Tuning a helical minibinder against a lipocalin-like protein

The starting design was a 93-residue minibinder that laid two helices against a lipocalin-like domain-containing protein from Riemerella anatipestifer. All structures and binding outcomes described here were computed, not measured.

Target sequence: MKKALLFFALSLATLGTFTSCSRDDDSTTVASNRYNVTGNWSFSEYKSDGVWKSMSILKYYINLNADGTYTTNYLGVKDSGTYTYDGKDLVVTKSNAYDPTHIRIISMEGNSAQVELFDPKNPSDKIEFKLVK

Starting binder: NKLIKKLIKLMKKIIEILQKLYKEVTKELDKIEKEIRKEKKDDGEDKPKPEELVEELKKLKRKLQKIFLDLVVEIEVIFEKLKKKLKKEEKNN

Backbone model:
């Protein structure tokens, strides 16, 4: 049983890897800007196949509280936990995950932000969002 | 309108099924990740190292998120179009 689950995961990962051949070198141009990240953020857009698509109809959110806690319904799953913000990235910790979720703030203007959910060991593996509060 | 209410109920059920599927797949992937992380580091060259397997698993999880987003967004768009057409038909009667 455990070996069958491992084979299943490897097969799915291999298929995904073959369709993603681009190499993208993420520069260290991200300055340490201390944005005001707290608030109830709505997911308004996501990038799919190079195109920004509206997702506001899904009514997904992430609420970042000043005390370092968060709540979310991202992907239709209500969840909560803690986060930290080092002036560059948000690091969101879910109780059952070995690795936290990394969110890089690309830009923020007033109540709007562009962010990336990314893997720090493979930054080209990301999902790009636009959030509004 | 009873037909519009049935349509809404069906769409919510479809989305619920997809959310349950996404949750179960992710839960199983998390179990596999746990098992991979427990394995001793082995310098054998015939098999992927645990760190490489975890990174491939993360890529899979990210792709599943994109697939799920694309799917549920498309379903919601289809539903809104159908609801709009049914309300238009009701008004014309």
């Amino acid at each position: 049983m455990k070996k069958a689950l491992l084979f299943f995961a490897l097969s799915l990962a291999t298929l995904g890897t073959f369709t993603s051949c681009s190499r993208d070198d993420d520069s260290t141009t991200v300055a340490s800007n201390r944005y005001n990240v707290t608030g109830n953020w709505s997911f308004s857009e996501y990038k799919s196949d190079g195109v920004w698509k509206s997702m506001s109809i899904l009514k997904y959110y992430i609420n970042l509280n000043a005390d370092g806690t968060y709540t979310t319904n991202y992907l239709g799953v209500k969840d909560s936990g803690t986060y930290t913000y080092d002036g560059k990235d948000l690091v969101v910790t879910k109780s059952n995950a070995y690795d936290p979720t990394h969110i890089r703030i690309i830009s923020m203007e007033g109540n709007s932000a562009q962010v990336e959910l990314f893997d720090p060991k493979n930054p080209s593996d990301k999902i790009e969002f636009k959030l509004v509060k | 309108n009873k037909l519009i209410k049935k349509l809404i109920k069906l769409m919510k059920k479809i989305i619920e099924i997809l959310q349950k599927l996404y949750k179960e797949v992710t839960k199983e992937l998390d179990k596999i990740e746990k098992e991979i992380r427990k394995e001793k580091k082995d310098d054998g060259e015939d098999k992927p190292k645990p760190e490489e397997l975890v990174e491939e698993l993360k890529k899979l999880k990210r792709k599943l998120q994109k697939i799920f987003l694309d799917l549920v967004v498309e379903i919601e768009v289809i539903f809104e179009k159908l609801k709009k057409k049914l309300k238009k038909e009701e008004k014309n009667n």

Helix 2 supplied most of the interface. Its F68, L69, V72 and V73 covered a hydrophobic patch formed by target Y46, M55, L58, Y60, L75 and F129. Binder Q65 hydrogen-bonded to target Y74, and binder D70 to target Y46 and S48, while binder K58 and R62 paired with target aspartates. Helix 1 rested against target L75, V77, Y98 and D99.

The first variant was E33Y/L69D/V73N. Binder E33 had touched target Y98, while L69 and V73 had rested on the hydrophobic patch. The predicted binding verdict was strongly unfavorable, and the starting design remained the running best. No reliable placement of the binder emerged. Burying aspartate and asparagine there would probably strip them of water without supplying enough polar partners in return.

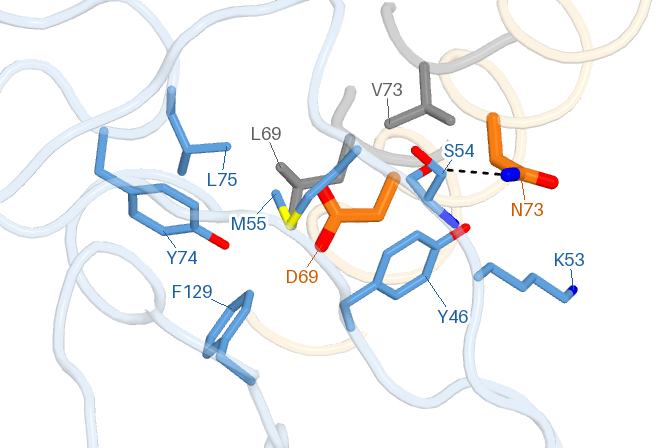
L69D and V73N near target Y46, M55, L75 and F129, with old side chains gray, new ones orange and target residues blue. Only one of the repeated predictions is pictured each time, with dashes for its possible hydrogen bonds; the text counts only contacts that most of the models share.

E28P/L60V/K63S altered three binder residues that had no lasting contact with the target. The modelled grip was thereby loosened. The replacements made no steady contacts either, although the binder shifted. The cause may have lain within the helices, since proline interrupts backbone hydrogen bonding and both valine and serine are poor helix formers.

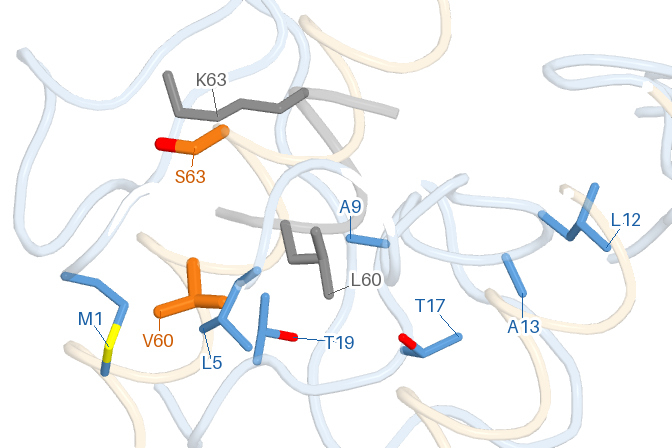
L60V and K63S, shown with target L5, A9, L12 and A13.

In L53W/K58L/R62Y, binder L53 had been off the interface, K58 had formed salt bridges with target D99 and D119, and R62 had formed one with target D125. These mutations were predicted to disfavor complex formation. L58 now touched target D119, and Y62 hydrogen-bonded to the backbone of target F118 and D119. The binder moved, perhaps to accommodate a bulky ring, and its R37 lost contact with target Y98.

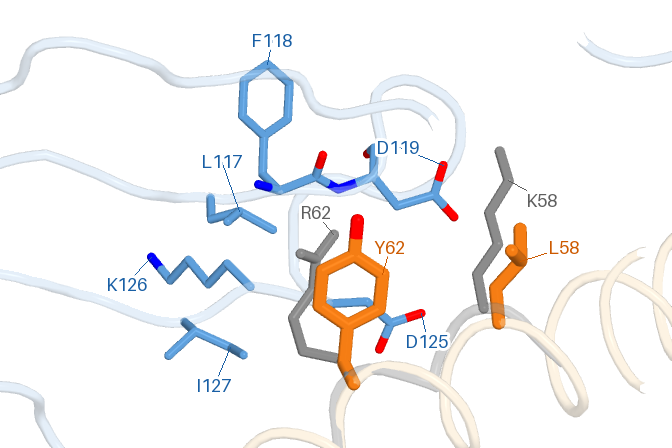
R62Y and K58L near target F118, D119 and D125, with the old binder laid onto the new pose.

Q19E/K59Q/V73I involved both helices. Binder Q19 had grazed target L75 and G76, K59 had leaned on target D125, and V73 had met target Y46, M55 and L58. After these mutations the predicted affinity was higher, and the variant became the running best. E19 gained a hydrogen bond to target Y60, I73 lay against target Y46, K53 and M55, and Q59 made only glancing contacts. Binder I15 also reached target L58. A carboxylate is a good partner for a tyrosine hydroxyl, and isoleucine offers more nonpolar surface than valine, so either could have contributed.

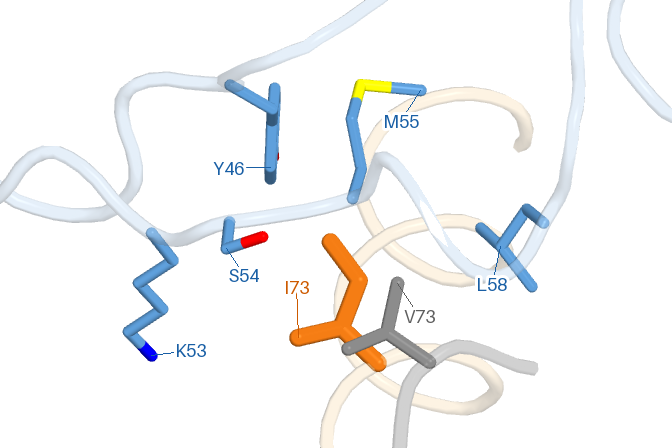
V73I beside target Y46, K53, M55 and L58.

On that background came R37K/R62T/F68I. Binder R37 had engaged target Y98 and D99, R62 had paired with target D119 and D125, and F68 had covered target L75. Computed affinity decreased relative to the running best. K37 kept only the salt bridge to target D99, T62 touched target D125 and I127, and I68 still met target L75. Threonine may have offered too little nonpolar surface, or isoleucine may have been a poor substitute for a flat ring.

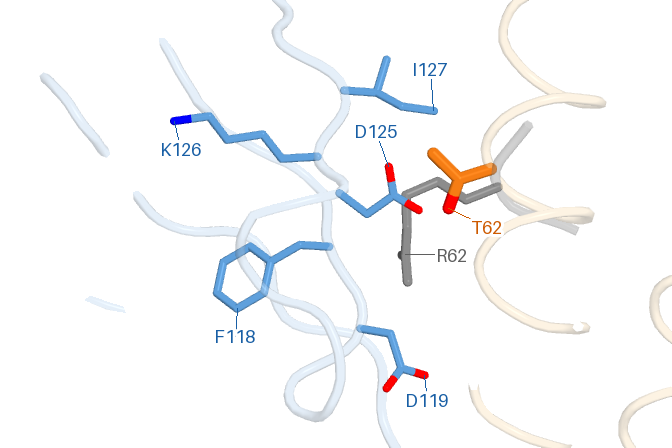
R62T beside target D119, D125 and I127.

K34R/D70S/E80K replaced binder K34, which had touched target Y98, D70, which had hydrogen-bonded to target Y46 and S48, and E80, which had brushed target I57. The interface was predicted to be worse than that of the running best. R34 preserved its contact and K80 made none that lasted, while S70 scarcely reached its two partners. The loss of those hydrogen bonds was the likeliest cause.

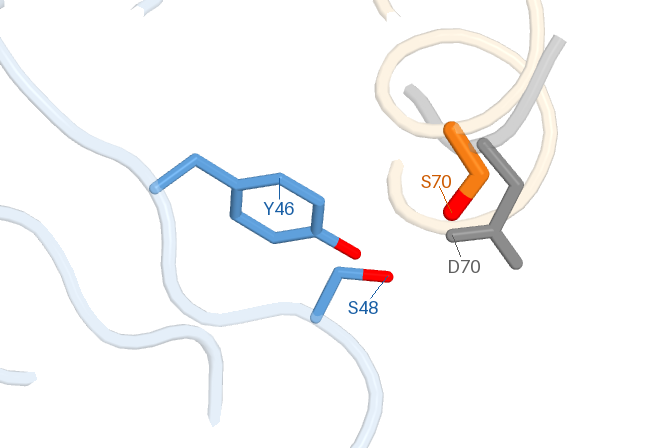
D70S near target Y46 and S48, with the old binder laid onto the new pose.

In K23H/K66N/L69H, binder K23 had touched target V77, K66 had engaged target Y46, D125, K126 and I127, and L69 had sat among target Y46, L75 and F129. The computed verdict on binding was strongly unfavorable. H23 kept its contact, but N66 made only faint ones. In a shifted pose, H69 hydrogen-bonded to target Y74, while binder Q65 lost its own bond to that tyrosine. A polar ring probably suited the patch badly, and asparagine lacked the reach and charge of lysine.

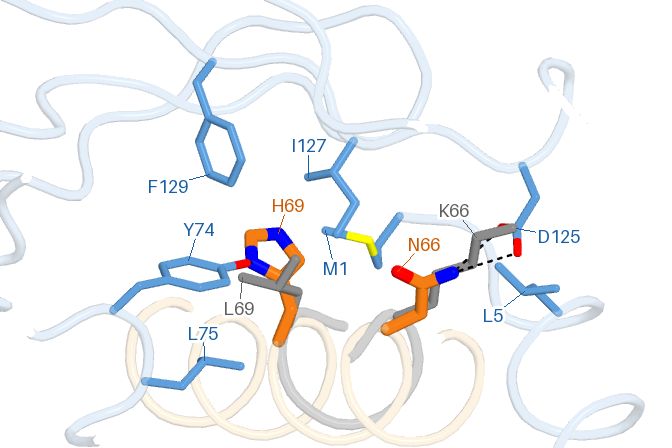
L69H and K66N near target Y74, D125, I127 and F129, with the old binder laid onto the new pose.

K58N/F68W/D70L altered the binder residues that had held target D99, target L75, and target Y46 and S48, respectively. The predicted grip was greatly loosened. N58 still touched target D99, but the binder shifted, leaving W68 and L70 only grazing their partners. Leucine could not replace the hydrogen bonds of aspartate, and tryptophan may have been too large to sit where phenylalanine had.

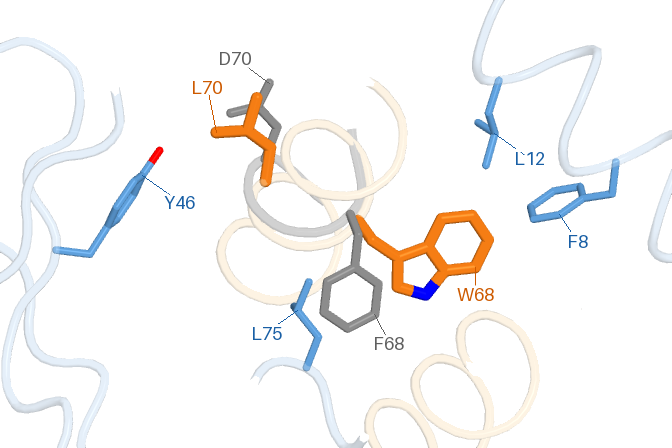
D70L and F68W near target Y46 and L75, with the old binder laid onto the new pose.

In R62L/E76I/V77E, binder R62 had paired with target D119 and D125 while lying on target I127, E76 had touched target I57, and V77 had lacked a steady partner. The mutations were predicted to favor complex formation, and all three were carried into the running best. L62 stayed against target D125 and I127, I76 covered target I57 and L58, and E77 formed a salt bridge with target K53. Binder D30 also paired with target K94. Matching nonpolar side chains to nonpolar ones, and an acid to a lysine, apparently outweighed any cost of losing the arginine's salt bridges.

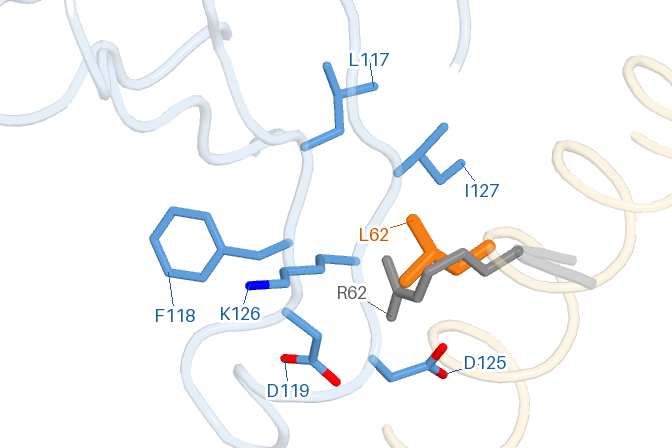
R62L beside target D119, D125 and I127.

Next came R37H/K58N/L82M. Binder R37 had engaged target Y98 and D99, K58 had rested on target D99, and L82 had been off the interface. Predicted affinity roughly matched the running best, which was retained. H37 still lay on target Y98 but formed no salt bridge, N58 only brushed target D99, and M82 stayed out of contact. Positive charge near this aspartate therefore seemed dispensable.

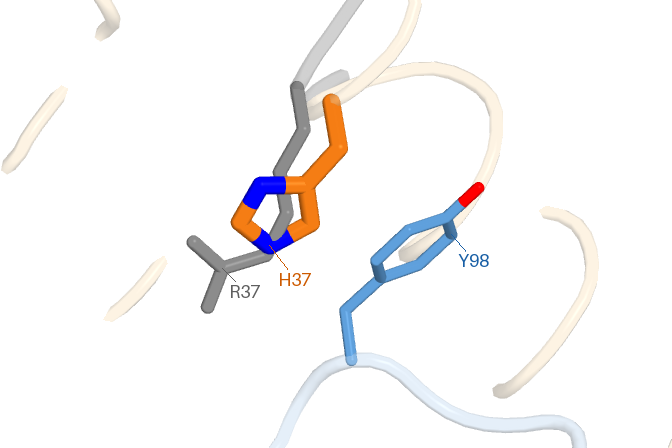
R37H near target Y98, with the old binder laid onto the new pose.

In M11L/E33I/L62I, binder M11 had grazed target I57, E33 had sat near the like charge of target D99, and L62 had touched target D125 and I127. The modelled interface was about equal to that of the running best, which stayed in place. I62 kept both contacts and added target D119, I33 skimmed target D99, and L11 had no steady partner. Position 62 appeared to accept either aliphatic shape.

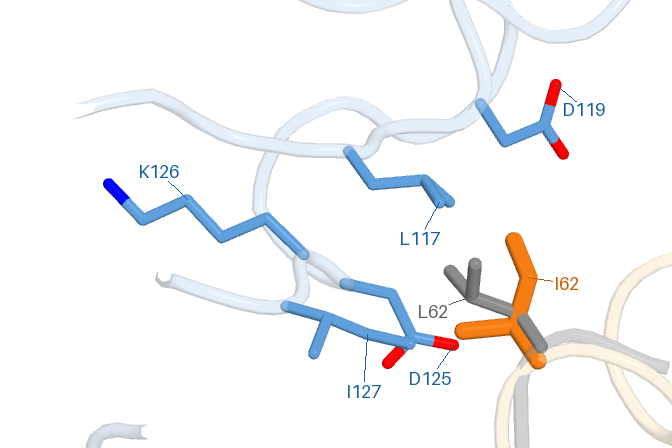
L62I beside target D119, D125 and I127.

Q59L/L69I/E77K replaced binder Q59, which had brushed target D119 and N122, L69 on the hydrophobic patch, and E77, the partner of target K53. The predicted binding verdict was unfavorable. L59 touched target D125, and I69 kept the leucine's neighbors while adding target M55, but K77 lost the salt bridge. Reversing the charge near a lysine was a plausible cause, although the different branching of isoleucine may also have mattered.

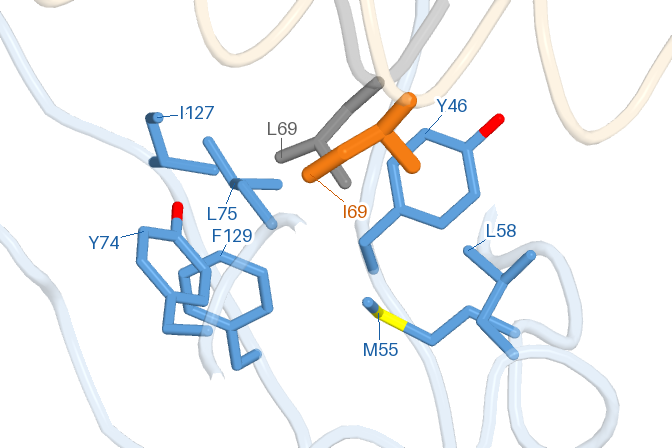
L69I among target Y46, M55, L75 and F129.

R37H/L57V/K58Y altered binder R37 and K58, both of which had contacted target D99, and L57, which had no lasting contact. The computed grip stayed about as it was, and the mutations were not kept. H37 touched target Y98 and hydrogen-bonded to target D99, and V57 remained off the interface. Y58 hydrogen-bonded to the backbone of target H102 and F118 and lay against target D119 and P120. The contacts did not explain why these additions brought no net gain.

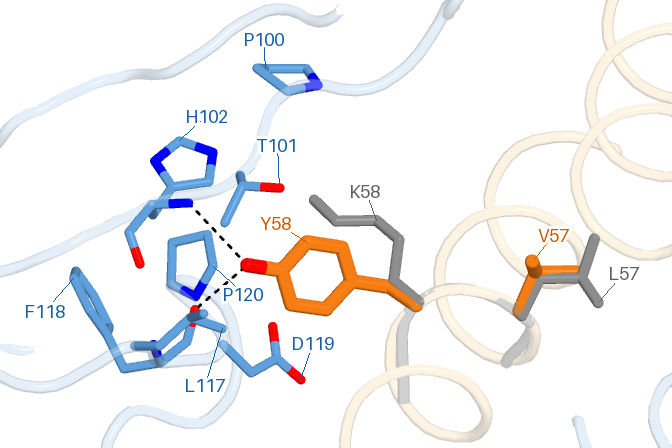
K58Y and L57V near target H102, F118, D119 and P120, with the old binder laid onto the new pose.

In E33M/Q65M/I76G, binder E33 had been near target D99, Q65 had hydrogen-bonded to target Y74, and I76 had covered target I57 and L58. The combination was predicted to disfavor complex formation. M33 reached target Y98, M65 kept the packing without the hydrogen bond, and G76 lost both partners as the binder shifted. The missing bond could have contributed, as could glycine, which removes a side chain and tends to weaken a helix.

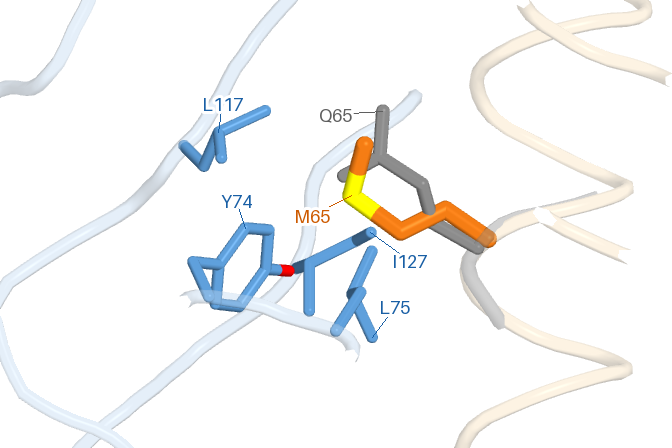
Q65M near target Y74, L75 and I127, with the old binder laid onto the new pose.

I15A/E55D/F68R changed binder I15 on target L58, E55 beside target K121 and N122, and F68 on target L75. Afterward the predicted affinity was far lower. A15 lost its contact, D55 paired with target K121, and R68 touched target L75 and hydrogen-bonded to its backbone. The binder moved, and its E19 let go of target Y60, L75 and G76. The new polar links apparently could not make up for the removal of two large hydrophobic side chains.

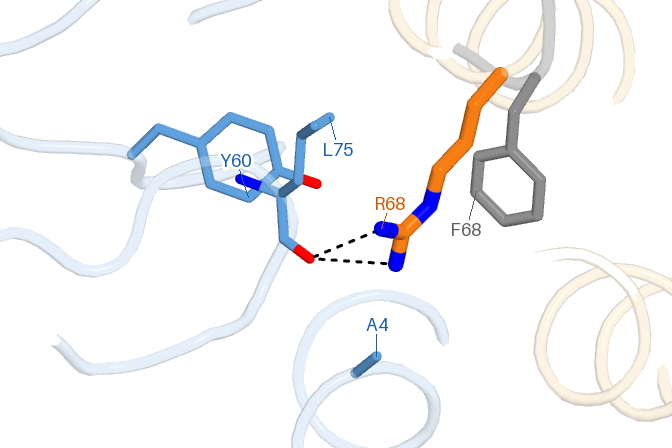
F68R near target Y60 and L75, with the old binder laid onto the new pose.

In K58H/L69Q/V72A, binder K58 had touched target D99, L69 had met target Y46, L75 and F129, and V72 had rested on target L58. Modelled affinity fell relative to the running best. H58 kept its contact, but A72 hardly reached its partner. Q69 left target L75 and hydrogen-bonded to target Y74 at the expense of binder Q65, as histidine had done. The variant thus seemed to give up nonpolar packing merely to exchange one hydrogen bond for another.

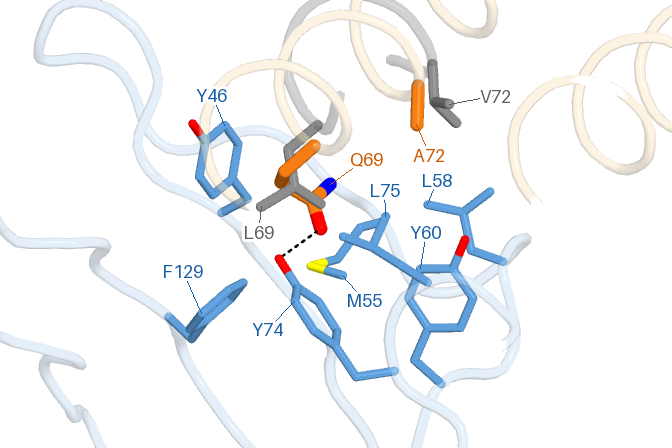
L69Q and V72A among target Y46, L58, Y74 and F129.

E19D/E55L/F68T replaced binder E19, which had engaged target Y60, L75 and G76, E55 beside target K121 and N122, and F68 on target L75. The predicted interface was far worse than that of the running best. D19 kept its hydrogen bond but packed less widely, L55 lost the bond to target N122, and T68 still touched target L75. Binder K66 also lost its polar links to target D125 and K126. Shortening residues 19 and 68 together may have left target L75 poorly covered.

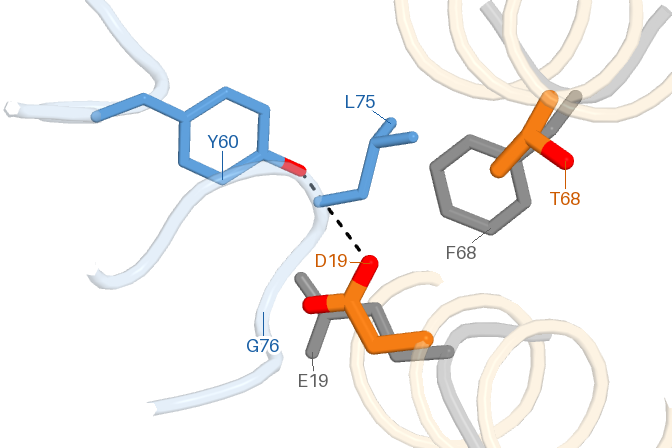
E19D and F68T near target Y60, L75 and G76, with the old binder laid onto the new pose.

In E19L/R37F/L62H, binder E19 had hydrogen-bonded to target Y60, R37 had engaged target Y98 and D99, and L62 had lain on target D125 and I127. The computed binding verdict was strongly unfavorable. L19 touched only target L75, F37 had no steady partner, and H62 hydrogen-bonded to the backbone of target D125. Binder F68 lost its hold on target L75. Disruption around target Y60 and L75 probably contributed, though no single mutation could be blamed.

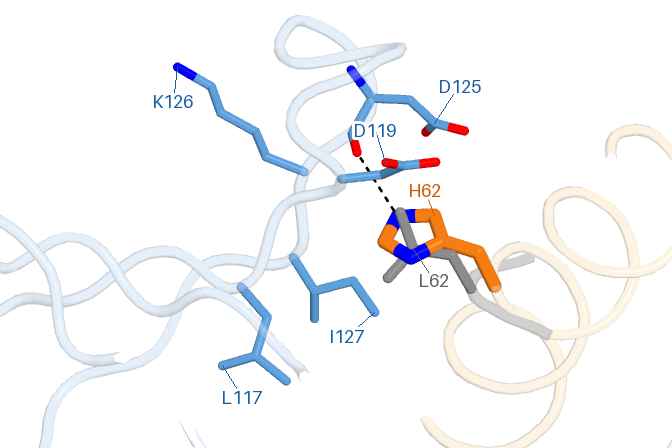
L62H beside target D125, K126 and I127.

The best design overall carried Q19E/K59Q/R62L/V73I/E76I/V77E. It was predicted to bind far better than the starting design, and its interface was modelled with confidence.

Final binder: NKLIKKLIKLMKKIIEILEKLYKEVTKELDKIEKEIRKEKKDDGEDKPKPEELVEELKQLKLKLQKIFLDLVIEIIEIFEKLKKKLKKEEKNN

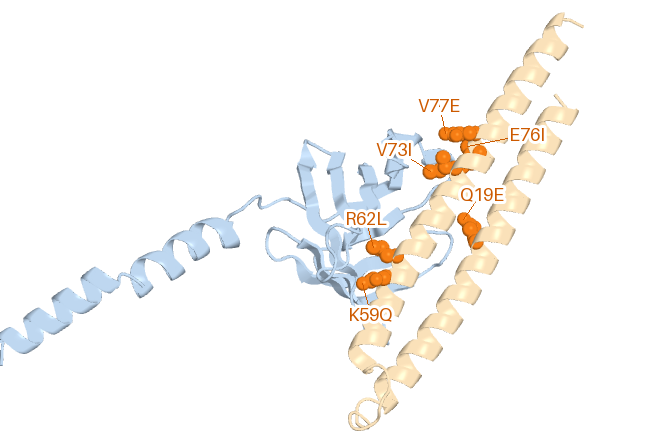
The final complex, with the target pale blue, the binder pale orange and the side chains that differ from the start as orange spheres.

Because the mutations came in groups, the preferences of single positions remained inferences. The predictions favored a hydrophobic center on helix 2, with binder F68 on target L75 and binder L69 among target Y46, L75 and F129. Every variant that replaced either fared worse. They also favored extending that surface with binder V72, I73 and I76, and placing leucine or isoleucine at binder position 62 against target I127.

Around this center, the predictions favored polar side chains that reached specific partners: binder E19 for target Y60, Q65 for target Y74, K66 for target D125 and K126, D70 for target Y46 and S48, and E77 for target K53. Binder positions 33, 37 and 58 were more forgiving. The changes to avoid, as predicted, were polar residues on the hydrophobic patch, the loss of these hydrogen bonds, a positive charge facing target K53, and proline or glycine within the helices.